Student: How does the starting design sit on its target, a HEPN domain-containing protein from Prolixibacteraceae?

The target sequence is MNFKTIAMEWESYYKEAADYYKTALGASEKKTLGNLVIYNVVAMSIENYMTSVLMKSGFIPEHSSISSMYRELKKNHNAPEEFHAEVRFMNRFMNFCSLEPTPEILPTDDEIKRMVSFATSLKEWTSDYLVTQP

The starting binder is MKLEEFKAEVKEFRKEAKEVLENSDEDPDERLERVQKLGAMMEYFFDNFPPPPSSDFSDDDREEFKRMVEILQVIIQRLKQQEALLKIRLKQ

Predicted structure:
Amino acid sequence: MNFKTIAMEWESYYKEAADYYKTALGASEKKTLGNLVIYNVVAMSIENYMTSVLMKSGFIPEHSSISSMYRELKKNHNAPEEFHAEVRFMNRFMNFCSLEPTPEILPTDDEIKRMVSFATSLKEWTSDYLVTQP
Amino acid sequence: MKLEEFKAEVKEFRKEAKEVLENSDEDPDERLERVQKLGAMMEYFFDNFPPPPSSDFSDDDREEFKRMVEILQVIIQRLKQQEALLKIRLKQ
């Protein structure tokens, strides 16, 4: 296994995921950002947590797709099956490049809370995984 | 620049970002170049073009402007992340 360069990079992704998580949580609680922005920050937190696990295992994701990374994590890294519904839920809002707010691309406060809750669960799983899987 | 011109620029940045960030068929070297070029263009835009004056904004225009700025900031962060990932992949 040629982990040396990749292993150093996984820590960077893990740190960034935690930073994005704290930002999303704080903004959700204090309403300091619009919900489209909070969605994207939560998504980046989730993407970086997933990337950190894959990078530590020596796999460099081709894209930051939550769906494709979850599929890999489930297949090869024993990620919880219950995350699947939350991954599908996140995908309902992936059109981040639209300027037109519609009900389908602007999550409600309750939908944001669900996304933050998913990010919390993923953070806990990722932290446990990275400690137990050298 | 006027609000309408700002909207047009934001729309083009979002369109190009979607093509760069979602296209998986490109050679990684070419994709990295596009990511870096778009990021530099967006940073140049923010550094050199003051926002439209707020005196002519309706409440709806002000909220729309805020959302556009927020989305551009998100795009910049996503481009930085993709750049980092591509650089790592290309070292392999």

Tutor: Helix 3 of this minibinder runs from target L36 and V37, past N40, M44 and Y20, to Y13 and I60, with binder R78 forming a salt bridge to target E47. Helix 1 lies against the target loop carrying F96, C97 and L99, while binder S24 and R31 meet target H63. Every structure and outcome here is a computed prediction, not a measurement.

Student: What happens in the first round, with R14F/R89W?

Tutor: The pair ranks higher and becomes the working design. In helix 1, R14 hydrogen-bonds to the backbone of target F96 and packs on C97, which F14 only brushes. In helix 3, W89 trades arginine's hydrogen bond to the target I60 backbone for packing against I60, keeping contact with E62. A broad ring may suit that loop, but neither mutation can be credited separately.

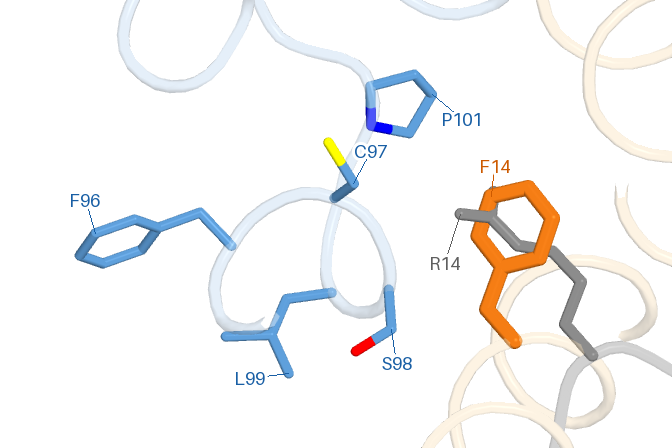
R14F beside target F96, C97 and L99, with the old side chain gray, the new one orange and target residues blue. These views use one predicted model apiece and draw its polar contacts as dashes; only those that persist from model to model count as bonds in the text.

Student: What about E70S, in helix 3?

Tutor: It ranks about the same and is not kept. Glutamate rests against target V37 and serine hardly reaches it, so that contact seems dispensable.

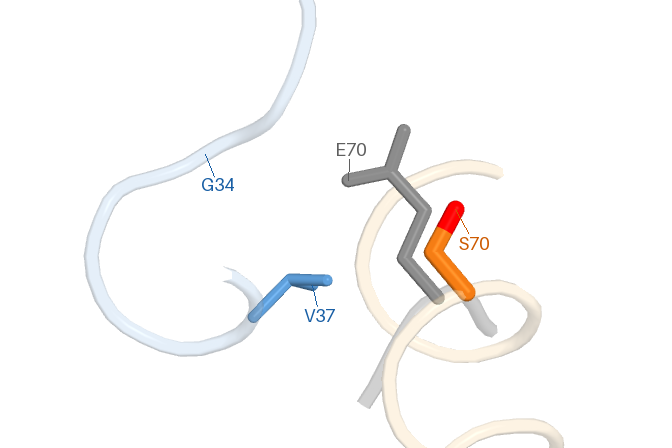
E70S near target G34 and V37.

Student: And R67K, in the same helix?

Tutor: The ranking holds level, so R67 stays. Both side chains are positive, and neither has a lasting contact with the target in this comparison.

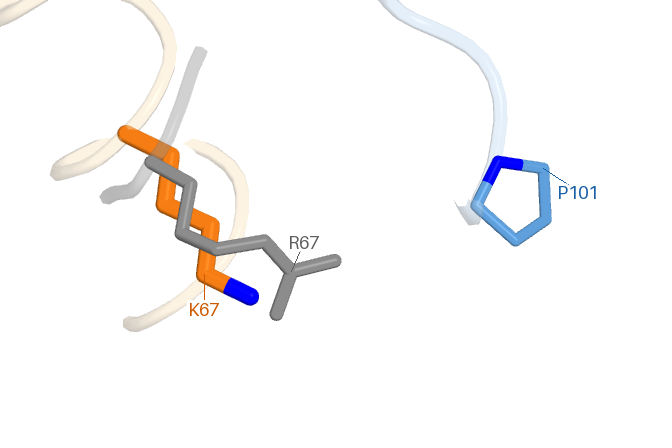
R67K with target P101.

Student: What does I71M do?

Tutor: It ranks higher and joins the working design. Isoleucine, in helix 3, contacts target L36, while methionine reaches both L36 and V37. Its longer, flexible chain probably fits this hydrophobic patch better. Binder L21 and I75 also gain contact with target F96, but they do that with R67K too, to no benefit.

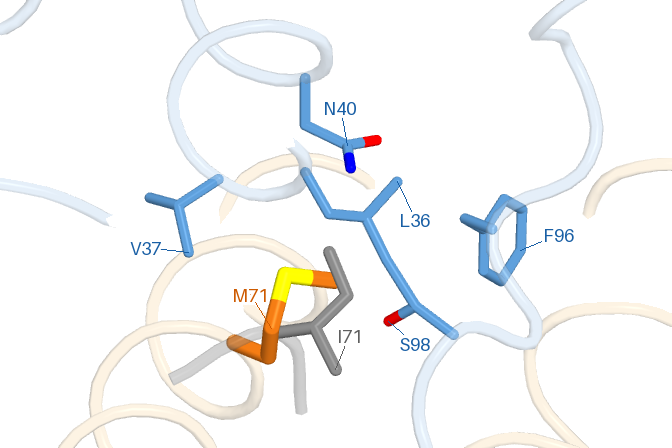
I71M among target L36, V37 and F96.

Student: How does L21M/L85A fare?

Tutor: It ranks far lower and is discarded. In helix 1, methionine preserves leucine's packing on target F96. In helix 3, L85 lies against target P61, H63 and S64, whereas alanine merely grazes Y13. Binder Q82 also loses its hydrogen bond to the target E62 backbone. Space left by shrinking L85 is the likelier cause, though both positions change together.

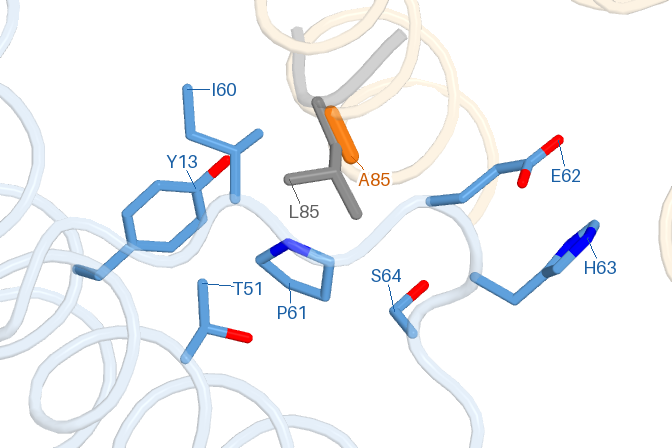
L85A with target Y13, P61, H63 and S64.

Student: And L21F by itself?

Tutor: There is no real change in rank, and leucine stays. Phenylalanine fails to hold leucine's contact with target F96, and binder R31 loses its hydrogen bond to target H63. The design tolerates this, suggesting that the L21 contact is not essential.

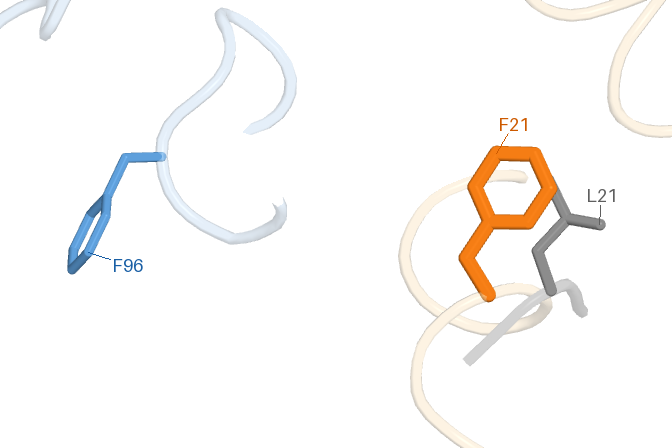
L21F near target F96.

Student: What comes of P28S/R31A, both in helix 2?

Tutor: That combination ranks lower and is dropped. P28 just skims target E62, and R31 packs and hydrogen-bonds with target H63. Neither replacement keeps a steady contact. Losing arginine's reach is a plausible cost, but removing proline could also alter the helix.

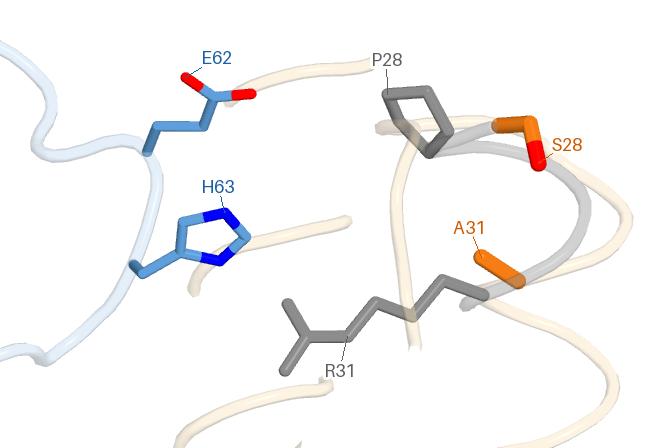
P28S/R31A beside target E62 and H63.

Student: What if arginine returns, in F14R/I75L?

Tutor: The design ranks lower, so F14 and I75 remain. F14, here touching target L99, gives way to an arginine that forms a salt bridge with target E104. In helix 3, leucine loses isoleucine's contact with target F96, and binder L21 comes away from that ring too. Poorer hydrophobic packing may outweigh the new charge pair, with either mutation potentially responsible.

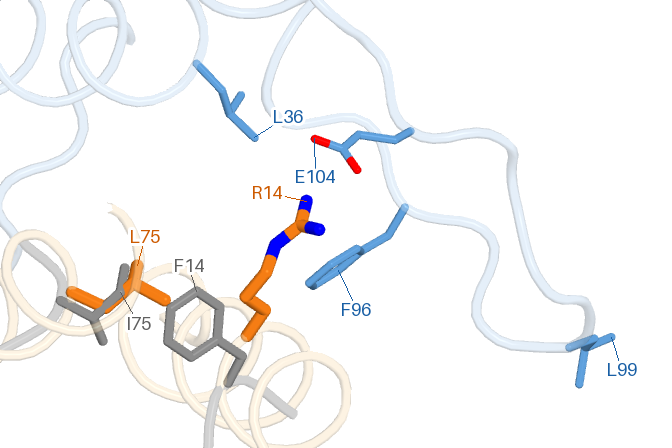
F14R/I75L with target L36, F96, L99 and E104.

Student: Where does Q81N, in helix 3, land?

Tutor: It ranks higher and is carried forward. In the working design, glutamine leans on target Y20 and hydrogen-bonds to target N48. Asparagine, one carbon shorter, hydrogen-bonds to Y20 instead, and binder R78 and I88 gain packing on target N40 and Y13, respectively. The shorter amide may let the helix settle more snugly.

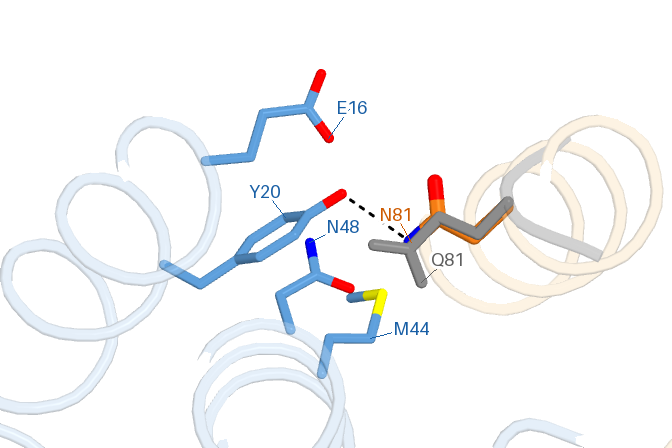
Q81N among target Y20, M44 and N48.

Student: Does reversing a charge with R67E matter?

Tutor: It ranks level with the working design and is not adopted. R67 now touches target G34, and glutamate gives that up. With lysine also tolerated, charge seems unimportant here.

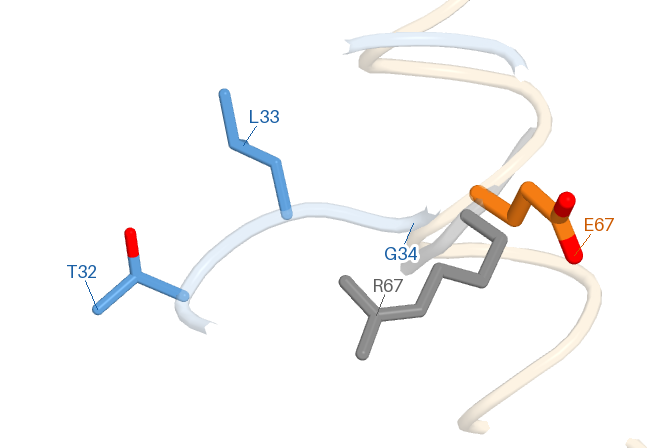
R67E near target T32, L33 and G34.

Student: And E70A?

Tutor: This one ranks lower, so glutamate stays. E70 now rests on target L33, while alanine contacts V37. Binder Q77 loses a hydrogen bond to target Y20, and R78 its packing on target N40. Serine's tolerance earlier might indicate a preference for polarity, but the working design has changed since, and the local contacts don't settle it.

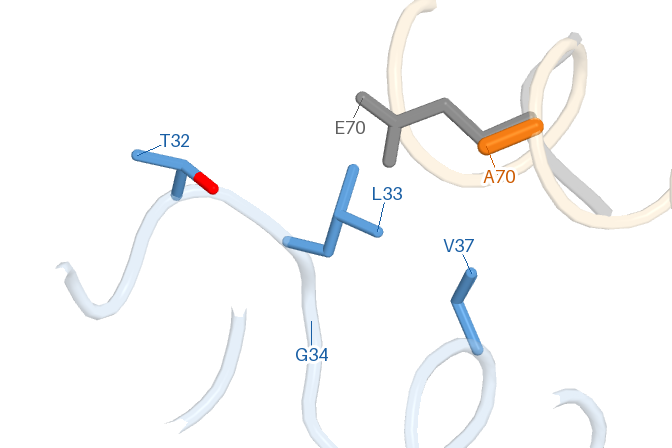
E70A beside target L33 and V37.

Student: What is the effect of W89V?

Tutor: Valine ranks lower and is left out. Tryptophan covers target I60 and E62, while valine reaches only E62. Binder R31 and L85 also lose hold of target H63. This single change suggests that the large ring helps seat this end of helix 3.

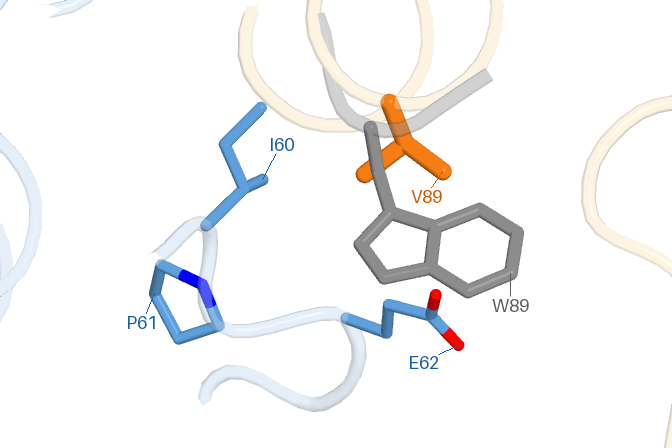
W89V against target I60, P61 and E62.

Student: How about R78E, midway along that helix?

Tutor: It ranks far lower, and arginine is retained. R78 hydrogen-bonds to target N40, packs against N40 and M44, and pairs with E47. Glutamate keeps only the M44 packing and puts a negative charge beside E47. Replacing attraction with repulsion in the middle of the interface probably explains much of the fall.

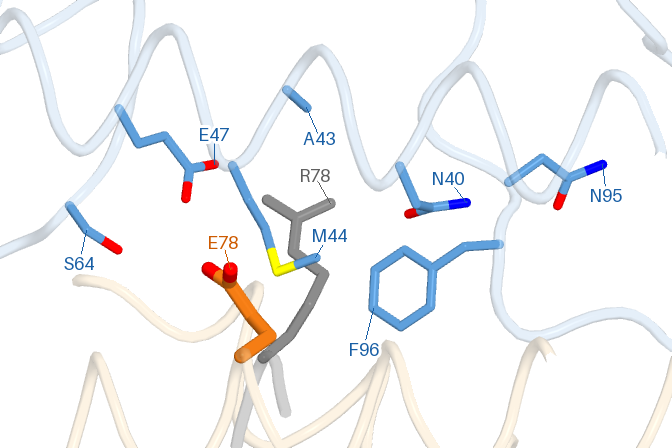
R78E facing target N40, M44 and E47.

Student: What does R31W/L85I give?

Tutor: The result ranks far lower and is set aside. Tryptophan loses arginine's hydrogen bond and packing with target H63, only grazing S64. Isoleucine exchanges leucine's fit against target P61, H63 and S64 for glancing contacts, and binder N81 loses its bond to target Y20. Isoleucine branches nearer the backbone, so shape may matter at 85, though tryptophan could share the blame.

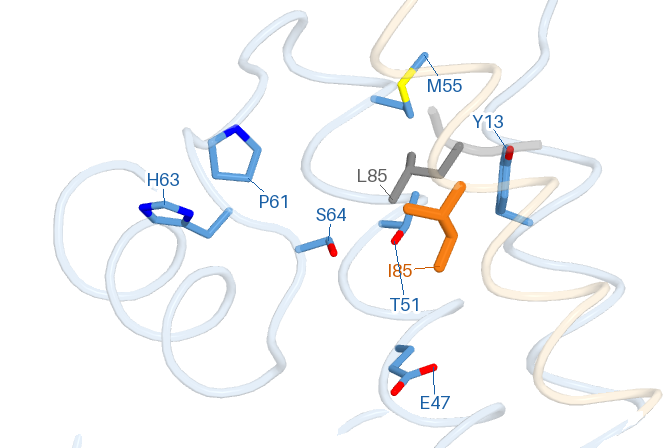
L85I among target Y13, T51, P61, H63 and S64.

Student: And V74M, also in helix 3?

Tutor: Methionine ranks far lower here, so valine remains. Valine sits against target N40, and methionine extends to V41 and M44 as well. Meanwhile, binder Q77 loses packing on target Y20, and R78 on N40. The extra bulk probably crowds a tight site, so touching more of the target need not mean fitting better.

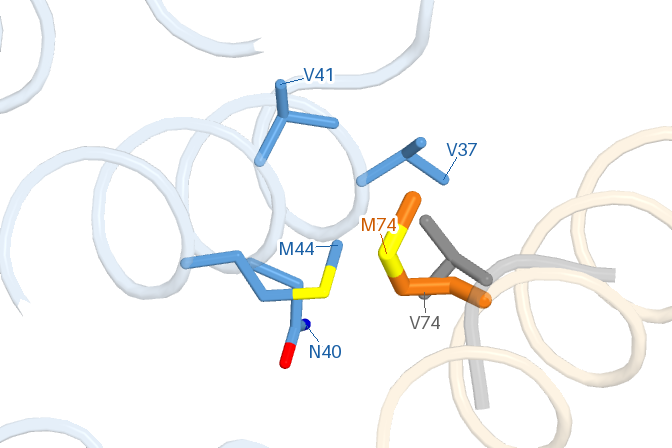
V74M with target N40, V41 and M44.

Student: What happens with S24E/Q82K?

Tutor: Together they rank higher and enter the working design. S24, in the loop after helix 1, scarcely meets target H63. E24 packs on H63 and S65, hydrogen-bonds through its own backbone to H63, and bonds to the S64 and S65 backbone and the S65 and S68 side chains. Carboxylates suit such clusters of backbone amides and hydroxyls.

In helix 3, K82 keeps glutamine's hydrogen bond to target S64 and swaps the E62 backbone for that of S64. Binder R31 moves from target H63 to a salt bridge with E62. The E24 network is an appealing explanation, but neither mutation appears alone.

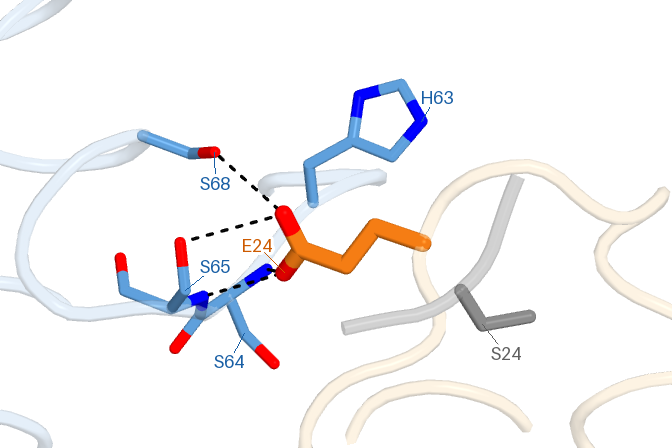
S24E with target H63, S64, S65 and S68, the old binder overlaid on the new pose.

Student: And E22A/D27E?

Tutor: The ranking is essentially unmoved, and neither is kept. In helix 1, alanine reduces glutamate's packing on target M94 to a light touch. In the loop, D27 has no stable partner, while E27 approaches the like charge of target E62. Binder E24 also loses part of its network, and the contacts don't explain why all this costs so little.

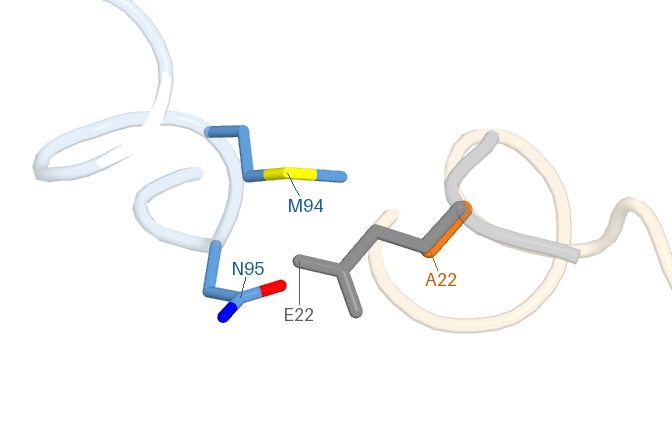
E22A near target M94 and N95.

Student: What about A84L, in helix 3?

Tutor: It ranks lower, so alanine stays. A84 only brushes target Y13, while L84 makes a backbone hydrogen bond to it. Elsewhere, binder K18 loses target F96, and E24 loses bonds to target H63 and S65. The larger side chain may nudge the binder out of position.

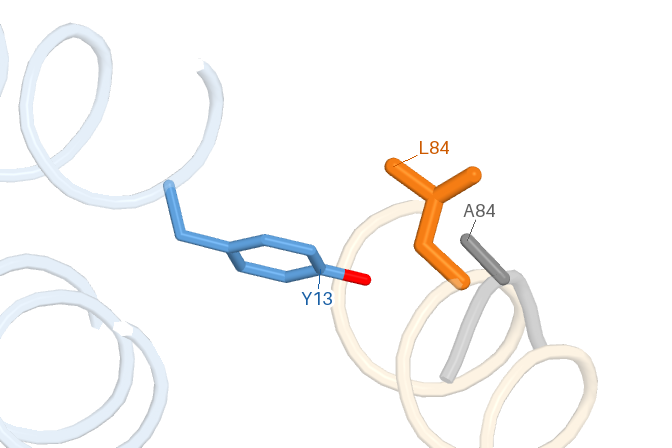
A84L beside target Y13.

Student: Which design comes out best overall?

Tutor: The one carrying R14F/S24E/I71M/Q81N/Q82K/R89W, which ranks far higher than the start and has a confidently predicted interface.

Its sequence is MKLEEFKAEVKEFFKEAKEVLENEDEDPDERLERVQKLGAMMEYFFDNFPPPPSSDFSDDDREEFKRMVEMLQVIIQRLKNKEALLKIWLKQ

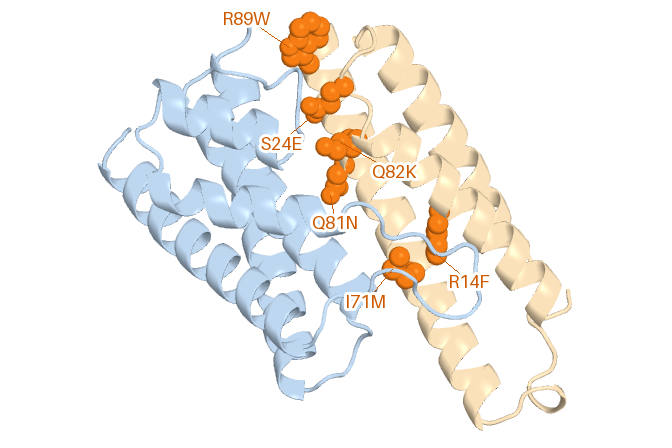
The final complex, with the target pale blue, the binder pale orange and side chains differing from the start as orange spheres.

Student: So what does this target want from a binder?

Tutor: The predictions favor a closely fitted helix 3. That means positive R78 opposite target E47, flexible hydrophobic M71 on target L36 and V37, compact V74 at target N40, a short amide at 81 for target Y20, and a large aromatic at 89 over target I60.

Other preferences rest on paired mutations and are less certain. They include binder F14 and I75 by the target's F96 loop, L85 against target P61, and E24, R31 and K82 as polar partners for the target stretch from E62 to S68. Binder position 67 looks permissive, as does 21 to a degree.

The predictions argue against negative charge at 78, extra bulk at 74 or 84, valine at 89 and alanine at 70, and probably against replacing R31 or L85.